Reading a nanobody against the helical face of a response regulator domain

Let's begin with the surface itself. The nanobody covers a mostly helical face of the target, where greasy side chains sit among charged ones, and loops contribute an aromatic residue and an acidic one at the edges. The target is a response regulatory domain-containing protein from Candidatus Campbellbacteria; domains of this family commonly act as switches in bacterial signalling. Everything here, structures and outcomes alike, is computed by prediction, not measured at the bench.

The target sequence: MKKTILIIEDFAELLRLWKKLLSNEAFVLTAETLQQAEELFQRHKKEIDLIAVDGEVNGPVNNTVILIKKITEEFPSAKILAISGDDNNNKILINAGCGHSVTKPDTWKKIAELLA

The starting nanobody: EVQLVESGGGLVQPGGSLRLSCAASGRTEGIIAMGWFRQAPGKGRELVASIMLFPDVKYYPDSVEGRFTISRDNAKRMVYLQMNSLRAEDTAVYYCAAYGLNENGRYRLYWGQGTQVTVSS

Co-folded model of the target and the binder:
Amino acid sequence: MKKTILIIEDFAELLRLWKKLLSNEAFVLTAETLQQAEELFQRHKKEIDLIAVDGEVNGPVNNTVILIKKITEEFPSAKILAISGDDNNNKILINAGCGHSVTKPDTWKKIAELLA
Amino acid sequence: EVQLVESGGGLVQPGGSLRLSCAASGRTEGIIAMGWFRQAPGKGRELVASIMLFPDVKYYPDSVEGRFTISRDNAKRMVYLQMNSLRAEDTAVYYCAAYGLNENGRYRLYWGQGTQVTVSS
């Protein structure tokens, strides 16, 4: 019944707020680092319905591009939502394989929309 | 840039109450979340309350749930922390924080200078 989402974002407090907003609609997995994101993806990839990924996780801008490409290669049907602070960075993440994009203020609404 | 100034700290008896205020100024239109953190001597900084501004969603760790309430006055660009049923373990410097968009289009965490809360007989 409930779908499973993985949210990858290095600001833990935003993850806590998003998780609280979305928990009635989804099982929410959260990763604060690329290592945690990889571990959760490998463990749960057959169960994950949506991956929301920030373009920047404890590193330079667009440092999640390699992870996005790996997800797309290993799980081509994966639904991936790019989260960015501006449209130019979203375009880079879309080119890496994200099928959807959103800015941070609208992320929770876009996730809810994509889960419906 | 965002500037945050806390006030309202002080000395209070166990079981007492305090209300902390945080005034935000500068480039505040890009703020998407705010919160209160505290740091006791010899410990790291820990979250005590956070609020997403749209929608209005609040989070509290178990240690303060039911005793602390975060709120915001958008018109006055203020965030408050109401602290009730205070305990000695709540003694710390309390920091206001804001998570917002800077002029380069990147999200940053901004901090106030802190206000001391001391709970003692």

Numbering simply runs along each chain. On the target, one helix offers E13, L14, R16, L17, W18, K20 and L21, a second offers K104, P105 and W108, and F11 and E56 lie in loops. On the starting binder, CDR1 places I32 against L14 and P105. CDR2 lays M52, P55 and V57 along the helices, around L17, W18, K20, L21 and W108. In CDR3, Y99 touches F11 and L14 and hydrogen-bonds to K104, R106 forms a salt bridge with E56, Y107 rests on G85 and K104, and L109 meets F11. This design is our first incumbent, and every rank below is a predicted one. Before each outcome, try a guess.

1. The first design carries two substitutions, V to I at position 57 in CDR2 and L to D at position 109 in CDR3. It ranks far worse, so the incumbent stays. In the incumbent, V57 sits against the target's K20 and L21, and L109 against its F11. With the changes, the model no longer places either residue confidently, so there are no new contacts to read. A plausible reason is that D109 brings a negative charge to a spot where a greasy side chain had met an aromatic one. The pair is tested together, so V57I may share the blame.

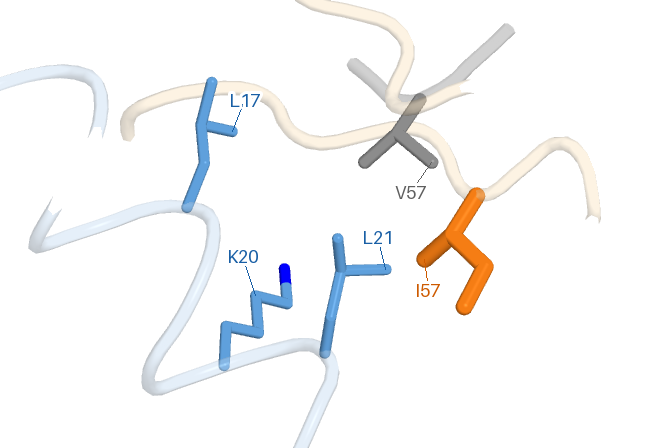
Close-up of V to I at position 57, old side chain in gray and new one in orange, with target residues L17, K20 and L21 in blue. These views use one predicted model apiece and draw its polar contacts as dashes; the text follows the consensus of the predictions, so the two can differ.

2. Next come A to L at position 33 in CDR1 and F to N at position 54 in CDR2. This design ranks better and becomes the incumbent. A33 is small and only grazes the target's L17; L33 reaches F11, E13, L14 and L17. Position 54 changes little, with light contact to P105 and W108 before and after. The gain probably owes something to the larger nonpolar side chain covering more of a largely nonpolar patch, though the two substitutions are not separated.

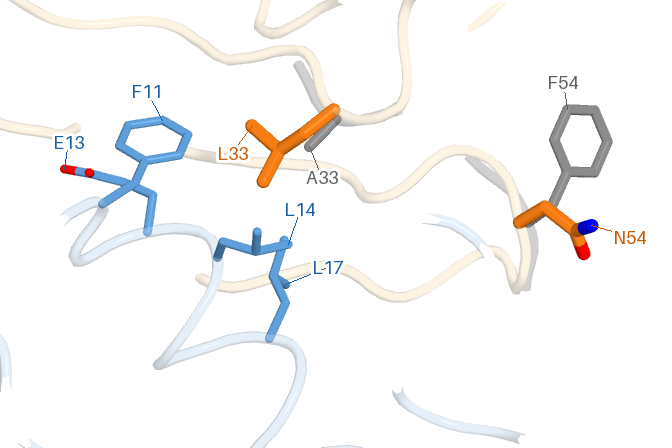
Close-up of A to L at position 33 and F to N at position 54, with target residues F11, E13, L14 and L17.

3. Three substitutions arrive together: I to L at position 32 in CDR1, M to L at position 52 in CDR2, and R to K at position 106 in CDR3. The result ranks better, and all three are carried forward. L32 keeps I32's contacts with L14 and P105 and adds K104. L52 has a narrower footprint, holding L17 but letting go of W18 and L21. K106 keeps the salt bridge with E56, as its positive charge would suggest, but leaves V61. Elsewhere, L33 loses E13 and V57 loses L17. With contacts both gained and lost, the map doesn't explain the improvement.

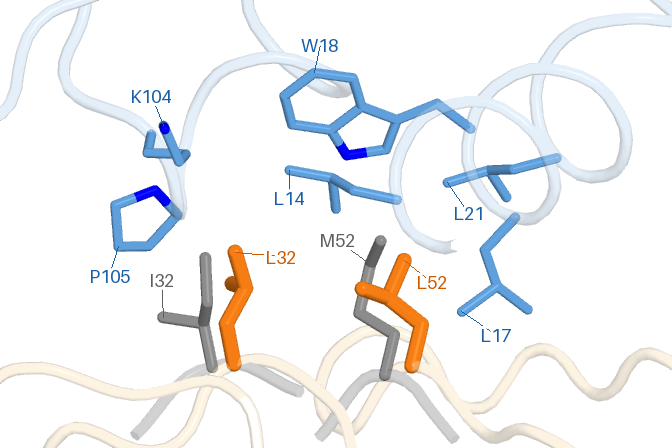
Close-up of M to L at position 52 and I to L at position 32, with target residues L14, L17, W18, L21, K104 and P105.

4. Now L to V at position 33 in CDR1, with Y to W at position 107 in CDR3. Again the design ranks better, and it takes over as the incumbent. V33 is smaller than L33: it still meets F11 and L17 but gives up L14. W107 stays on K104 and also reaches P105. Tryptophan's larger aromatic surface likely accounts for that extra reach. Whether it, or the trimmer residue at 33, lifts the rank can't be told from the pair.

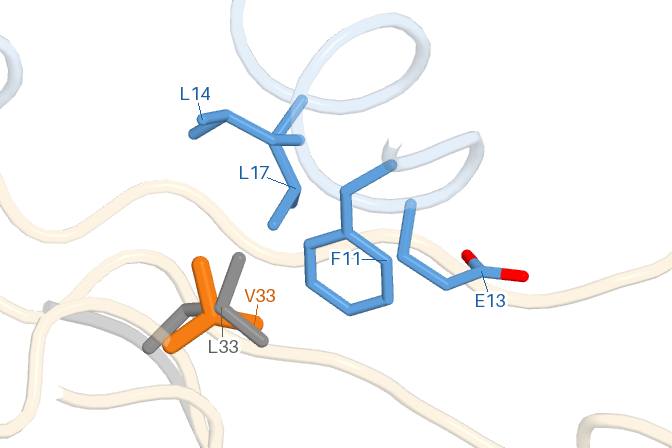
Close-up of L to V at position 33, with target residues F11, E13, L14 and L17.

5. This design rewrites a stretch of CDR2: N to V at position 54, P to Y at position 55, and V to F at position 57. It falls far below the incumbent, which stays. In the incumbent, the backbone of N54 hydrogen-bonds to the target's W108; V54 merely brushes P105. Y55 trades P55's contacts with L21 and W108 for W108 and K109, plus a side-chain hydrogen bond to the backbone of P105. F57 keeps K20 and L21 and adds L17. Meanwhile K58 loses its backbone hydrogen bond to K20. The lost backbone bonds may outweigh the added aromatic contact, but no single substitution can be blamed.

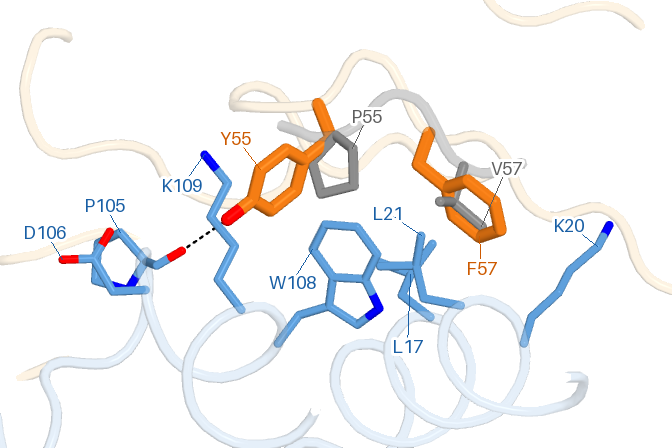
Close-up of P to Y at position 55 and V to F at position 57, with target residues L17, K20, L21, P105, D106, W108 and K109.

6. Consider L to W at position 32 in CDR1, I to F at position 51 in CDR2, and Y to F at position 99 in CDR3. Far worse is the verdict, and nothing carries over. W32 touches the same L14, K104 and P105 as L32, and position 51 has slight contact with L17 either way. The visible change is at 99: F99 stays on F11 and lies against K104, but the hydrogen bond to K104 is gone. Phenylalanine lacks tyrosine's hydroxyl, which probably explains that loss. How much of the drop it accounts for remains open.

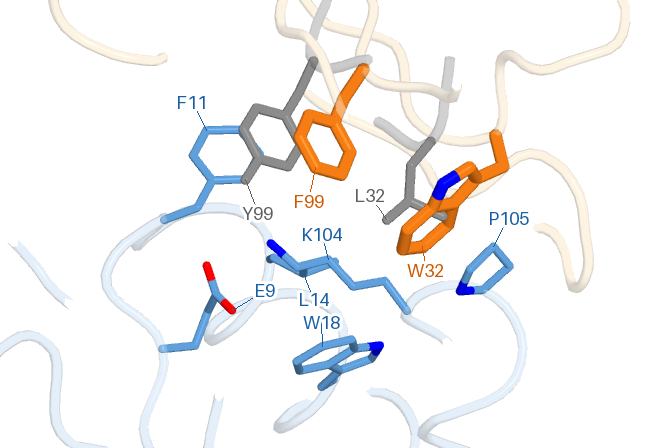
Close-up of L to W at position 32 and Y to F at position 99, with target residues E9, F11, L14, W18, K104 and P105.

7. Here we have L to Y at position 32 and V to I at position 33, both in CDR1, and V to E at position 57 in CDR2. The design ranks far worse, and the incumbent holds. Yet its contacts look richer. Y32 keeps L14, K104 and P105 and adds a hydrogen bond to W18; I33 adds L14 to F11 and L17; E57 keeps K20 and L21, adds L17, and forms a salt bridge with K20, negative against positive. L52 also picks up L21. The contacts don't explain the fall, a useful reminder that a longer contact list need not mean better predicted binding.

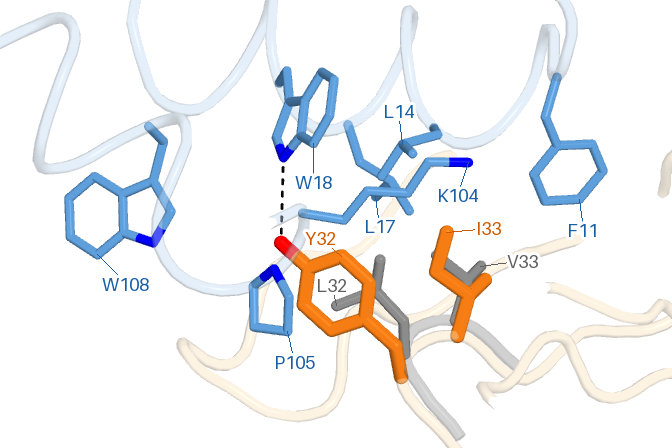
Close-up of L to Y at position 32 and V to I at position 33, with target residues F11, L14, L17, W18, K104, P105 and W108.

8. Two substitutions again: L to P at position 52 in CDR2 and L to V at position 109 in CDR3. The outcome is far worse, with the incumbent unchanged. L52 had rested on the target's L17, and L109 on F11. Neither replacement gets a reliable placement. Both new side chains are nonpolar but smaller than leucine, so a poorer fill at these two spots is a reasonable guess. Which one matters more is unresolved.

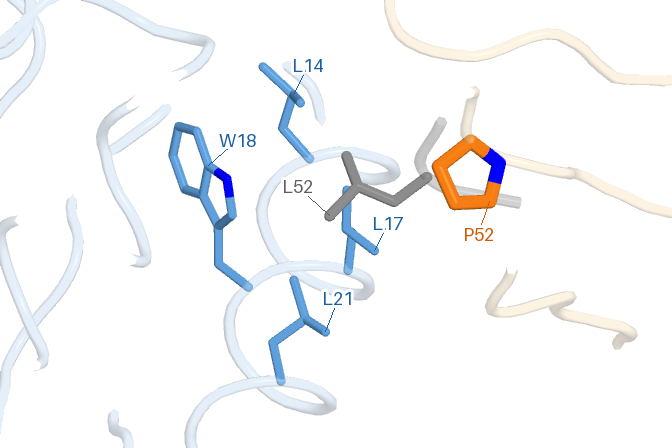
Close-up of L to P at position 52, with target residues L14, L17, W18 and L21.

9. Staying in CDR2, this design has L to F at position 52 and N to L at position 54. It too ranks far worse and is set aside. F52 spreads widely, over L14, L17, W18, L21 and W108, where L52 had held L17 alone, and V57 gains L17. At 54, however, the backbone hydrogen bond to W108 disappears, leaving L54 with a glancing touch on the same residue. That loss may cost more than the extra aromatic contact repays, though the substitutions come as a pair.

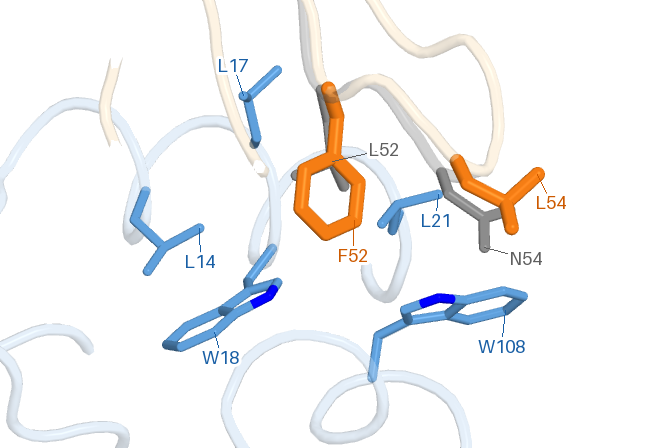
Close-up of L to F at position 52 and N to L at position 54, with target residues L14, L17, W18, L21 and W108.

10. L to R at position 32 in CDR1 joins L to V at position 52 in CDR2. Far worse once more, and the incumbent stays put. L32 had covered L14, K104 and P105, while L52 sat on L17. The model loses confidence in where both new residues go. One likely problem is charge: R32 would bring a positive side chain to a site that already includes the target's positive K104. V52, shorter than leucine, may contribute as well.

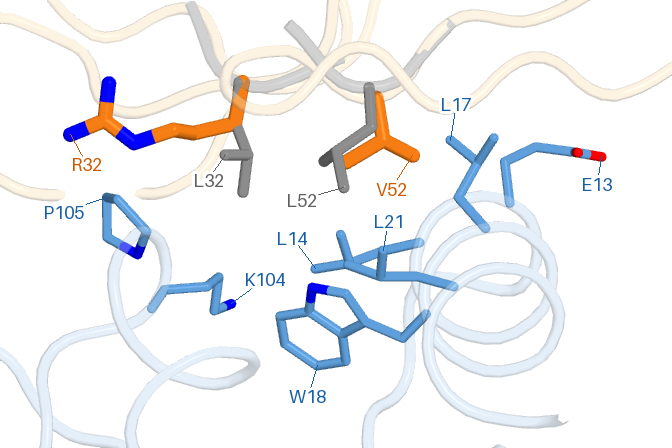
Close-up of L to R at position 32 and L to V at position 52, laid onto the earlier design's pose, with target residues E13, L14, L17, W18, L21, K104 and P105.

11. The next set is N to D at position 54 in CDR2, with L to E at position 101 and W to Y at position 107 in CDR3. This one ranks level with the incumbent, which is kept. D54 retains the backbone hydrogen bond to W108, as a bond made by the backbone can survive a change of side chain. Position 101 has no steady contact with the target before or after. Y107 still lies on K104 but gives up P105. The set looks tolerated as a whole, though small opposing effects could be hiding inside it.

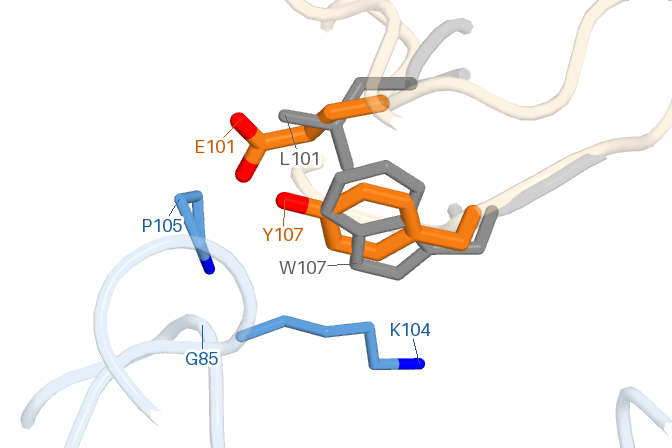
Close-up of W to Y at position 107 and L to E at position 101, with target residues G85, K104 and P105.

12. Now V to S at position 33 in CDR1 and L to E at position 52 in CDR2. The rank drops to far worse, and neither is carried forward. V33 had met F11 and L17, and L52 had also met L17. After the change, no dependable position emerges for S33 or E52. Both substitutions swap a greasy side chain for a polar or charged one around the nonpolar L17, which is the probable trouble.

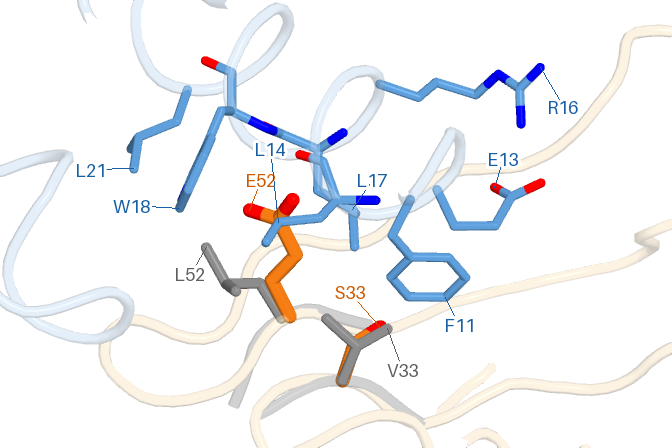
Close-up of L to E at position 52 and V to S at position 33, laid onto the earlier design's pose, with target residues F11, E13, L14, R16, L17, W18 and L21.

13. Three gentle-looking substitutions follow: L to F at position 32 in CDR1, with I to L at position 51 and Y to F at position 59 in CDR2. The design ranks worse, a plain step down, and the incumbent remains. F32 touches L14, K104 and P105 just as L32 does. L51 still only skims L17, F59 still rests on R16, and S50 gains L17. Nothing in these contacts accounts for the decline.

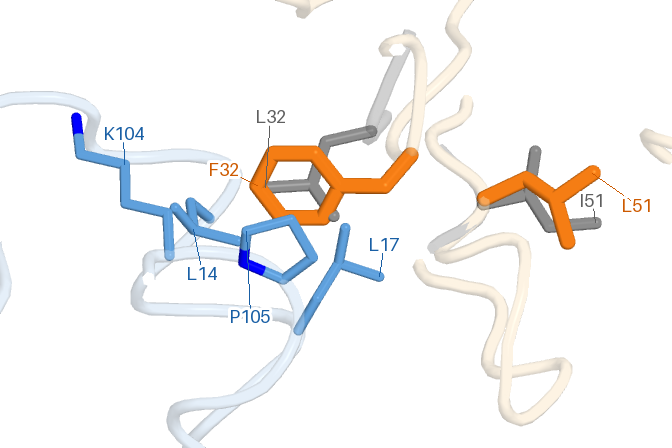
Close-up of L to F at position 32 and I to L at position 51, with target residues L14, L17, K104 and P105.

14. Take L to V at position 32 in CDR1 and Y to H at position 99 in CDR3. It lands far worse, leaving the incumbent in place. V32 keeps L14 and P105 but loses K104, probably because it is shorter than leucine. H99 preserves both the contact with F11 and the hydrogen bond to K104, and V33 gains L14. The missing K104 contact seems a thin explanation for so large a drop.

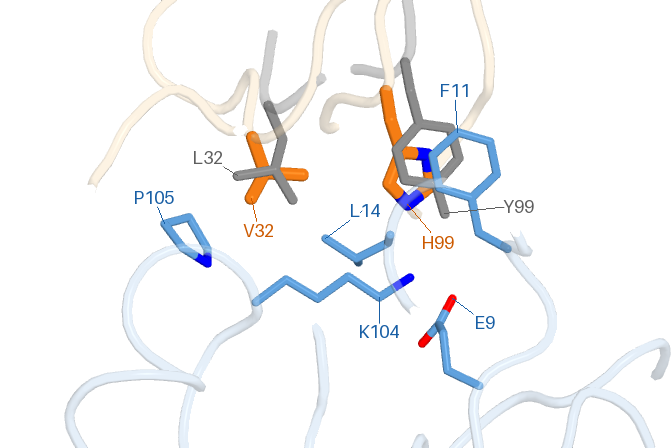
Close-up of Y to H at position 99 and L to V at position 32, with target residues E9, F11, L14, K104 and P105.

15. Charge enters at two places, through L to K at position 32 in CDR1 and W to E at position 107 in CDR3. The design ranks far worse, and the incumbent survives. L32 had covered L14, K104 and P105; W107 had covered K104 and P105. Neither new residue is placed with confidence. E107 might have been expected to attract K104, but it gives up the broad aromatic surface, and K32 adds positive charge near that same lysine. Either could be responsible.

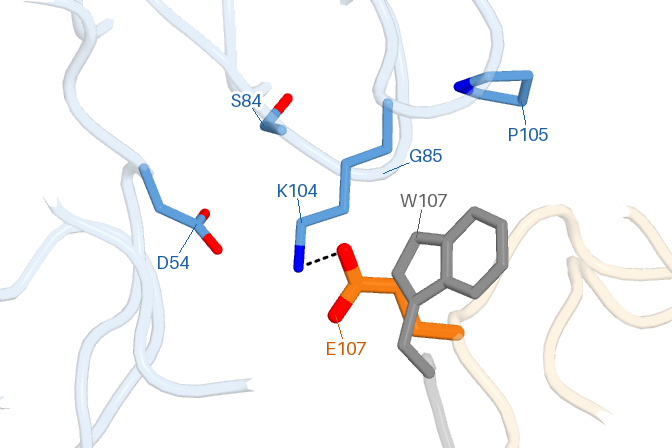
Close-up of W to E at position 107, with target residues D54, S84, G85, K104 and P105.

16. V to Y at position 57 in CDR2 is paired with Y to L at position 99 in CDR3. Far worse again, and both are dropped. V57 had sat on K20 and L21; Y99 had touched F11 and hydrogen-bonded to K104. The prediction offers no trustworthy pose for either replacement. Leucine has neither the ring nor the hydroxyl of tyrosine, so losing the link to K104 is a likely factor, with Y57 a possible partner in the failure.

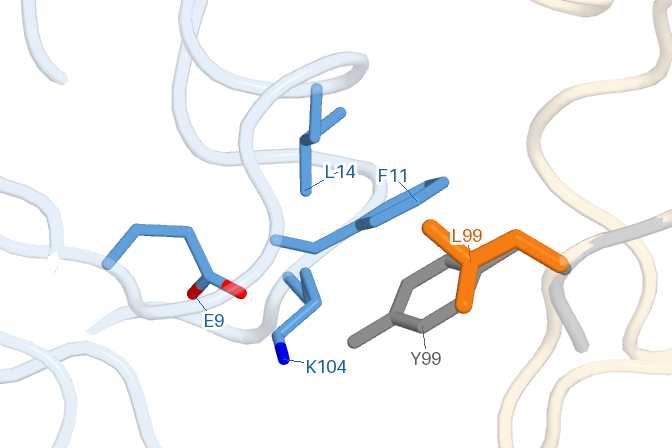
Close-up of Y to L at position 99, laid onto the earlier design's pose, with target residues E9, F11, L14 and K104.

17. The last design brings S to H at position 50 and L to V at position 52, both in CDR2. It ranks far worse, and the incumbent stands. S50 had lightly touched E13 and L17, and L52 had rested on L17. Neither H50 nor V52 settles into a confident position. Histidine is much bulkier than serine, and valine is shorter than leucine, so a disturbed fit around L17 is a fair inference, with the two effects unseparated.

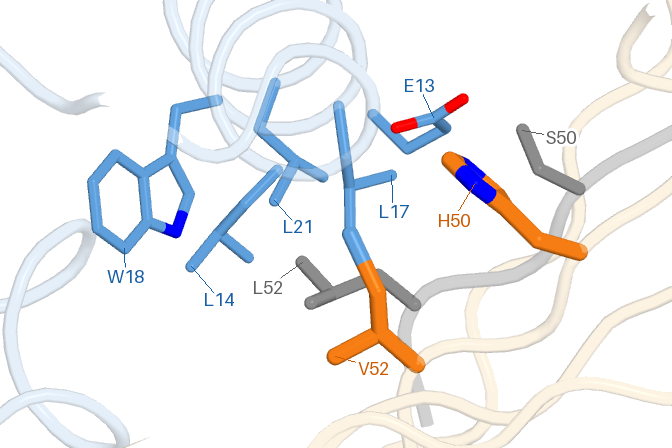
Close-up of L to V at position 52 and S to H at position 50, with target residues E13, L14, L17, W18 and L21.

So the overall best is the fourth design, carrying L32, V33, L52, N54, K106 and W107. It ranks far better than the starting nanobody, and its predicted interface is a confident one.

The final sequence: EVQLVESGGGLVQPGGSLRLSCAASGRTEGILVMGWFRQAPGKGRELVASILLNPDVKYYPDSVEGRFTISRDNAKRMVYLQMNSLRAEDTAVYYCAAYGLNENGKWRLYWGQGTQVTVSS

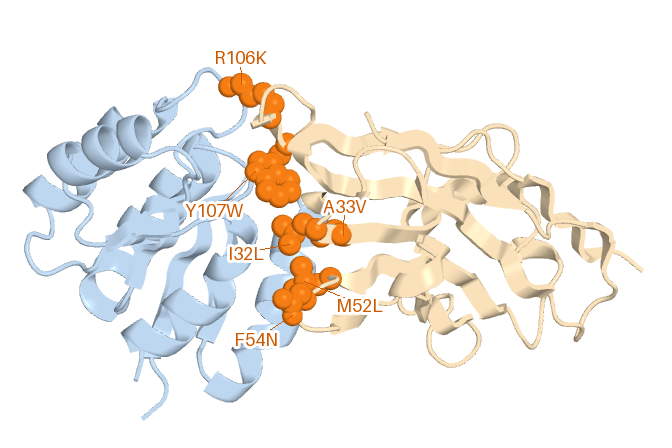
The whole final complex, target in pale blue and binder in pale orange, with the side chains that differ from the start shown as orange spheres.

What does this target want from a binder? The predictions favor a nonpolar core with a few polar anchors around it. At position 32, leucine serves best, over L14, K104 and P105; designs with aromatic, positively charged or shorter valine side chains there all rank lower, always alongside other changes. At 33, a modest nonpolar residue such as valine suits F11 and L17, while serine and isoleucine appear only in designs that fall. At 52, leucine on L17 is the safe choice: proline, valine, glutamate and phenylalanine all come in failing pairs.

At 54, what seems to matter is the backbone hydrogen bond to W108, present with asparagine or aspartate and lost with valine or leucine. Keep V57 against K20 and L21, since isoleucine, phenylalanine, tyrosine and glutamate all arrive in designs that rank far worse. Keep Y99 for F11 and K104, L109 for F11, and a positive charge at 106 for E56. Position 107 wants an aromatic, tryptophan or possibly tyrosine.

What to avoid is charge in the greasy patches, and bulk added merely to collect contacts. Most of these substitutions were tried in company, so treat each preference as a lead to test singly, and the binding itself as a prediction still awaiting experiment.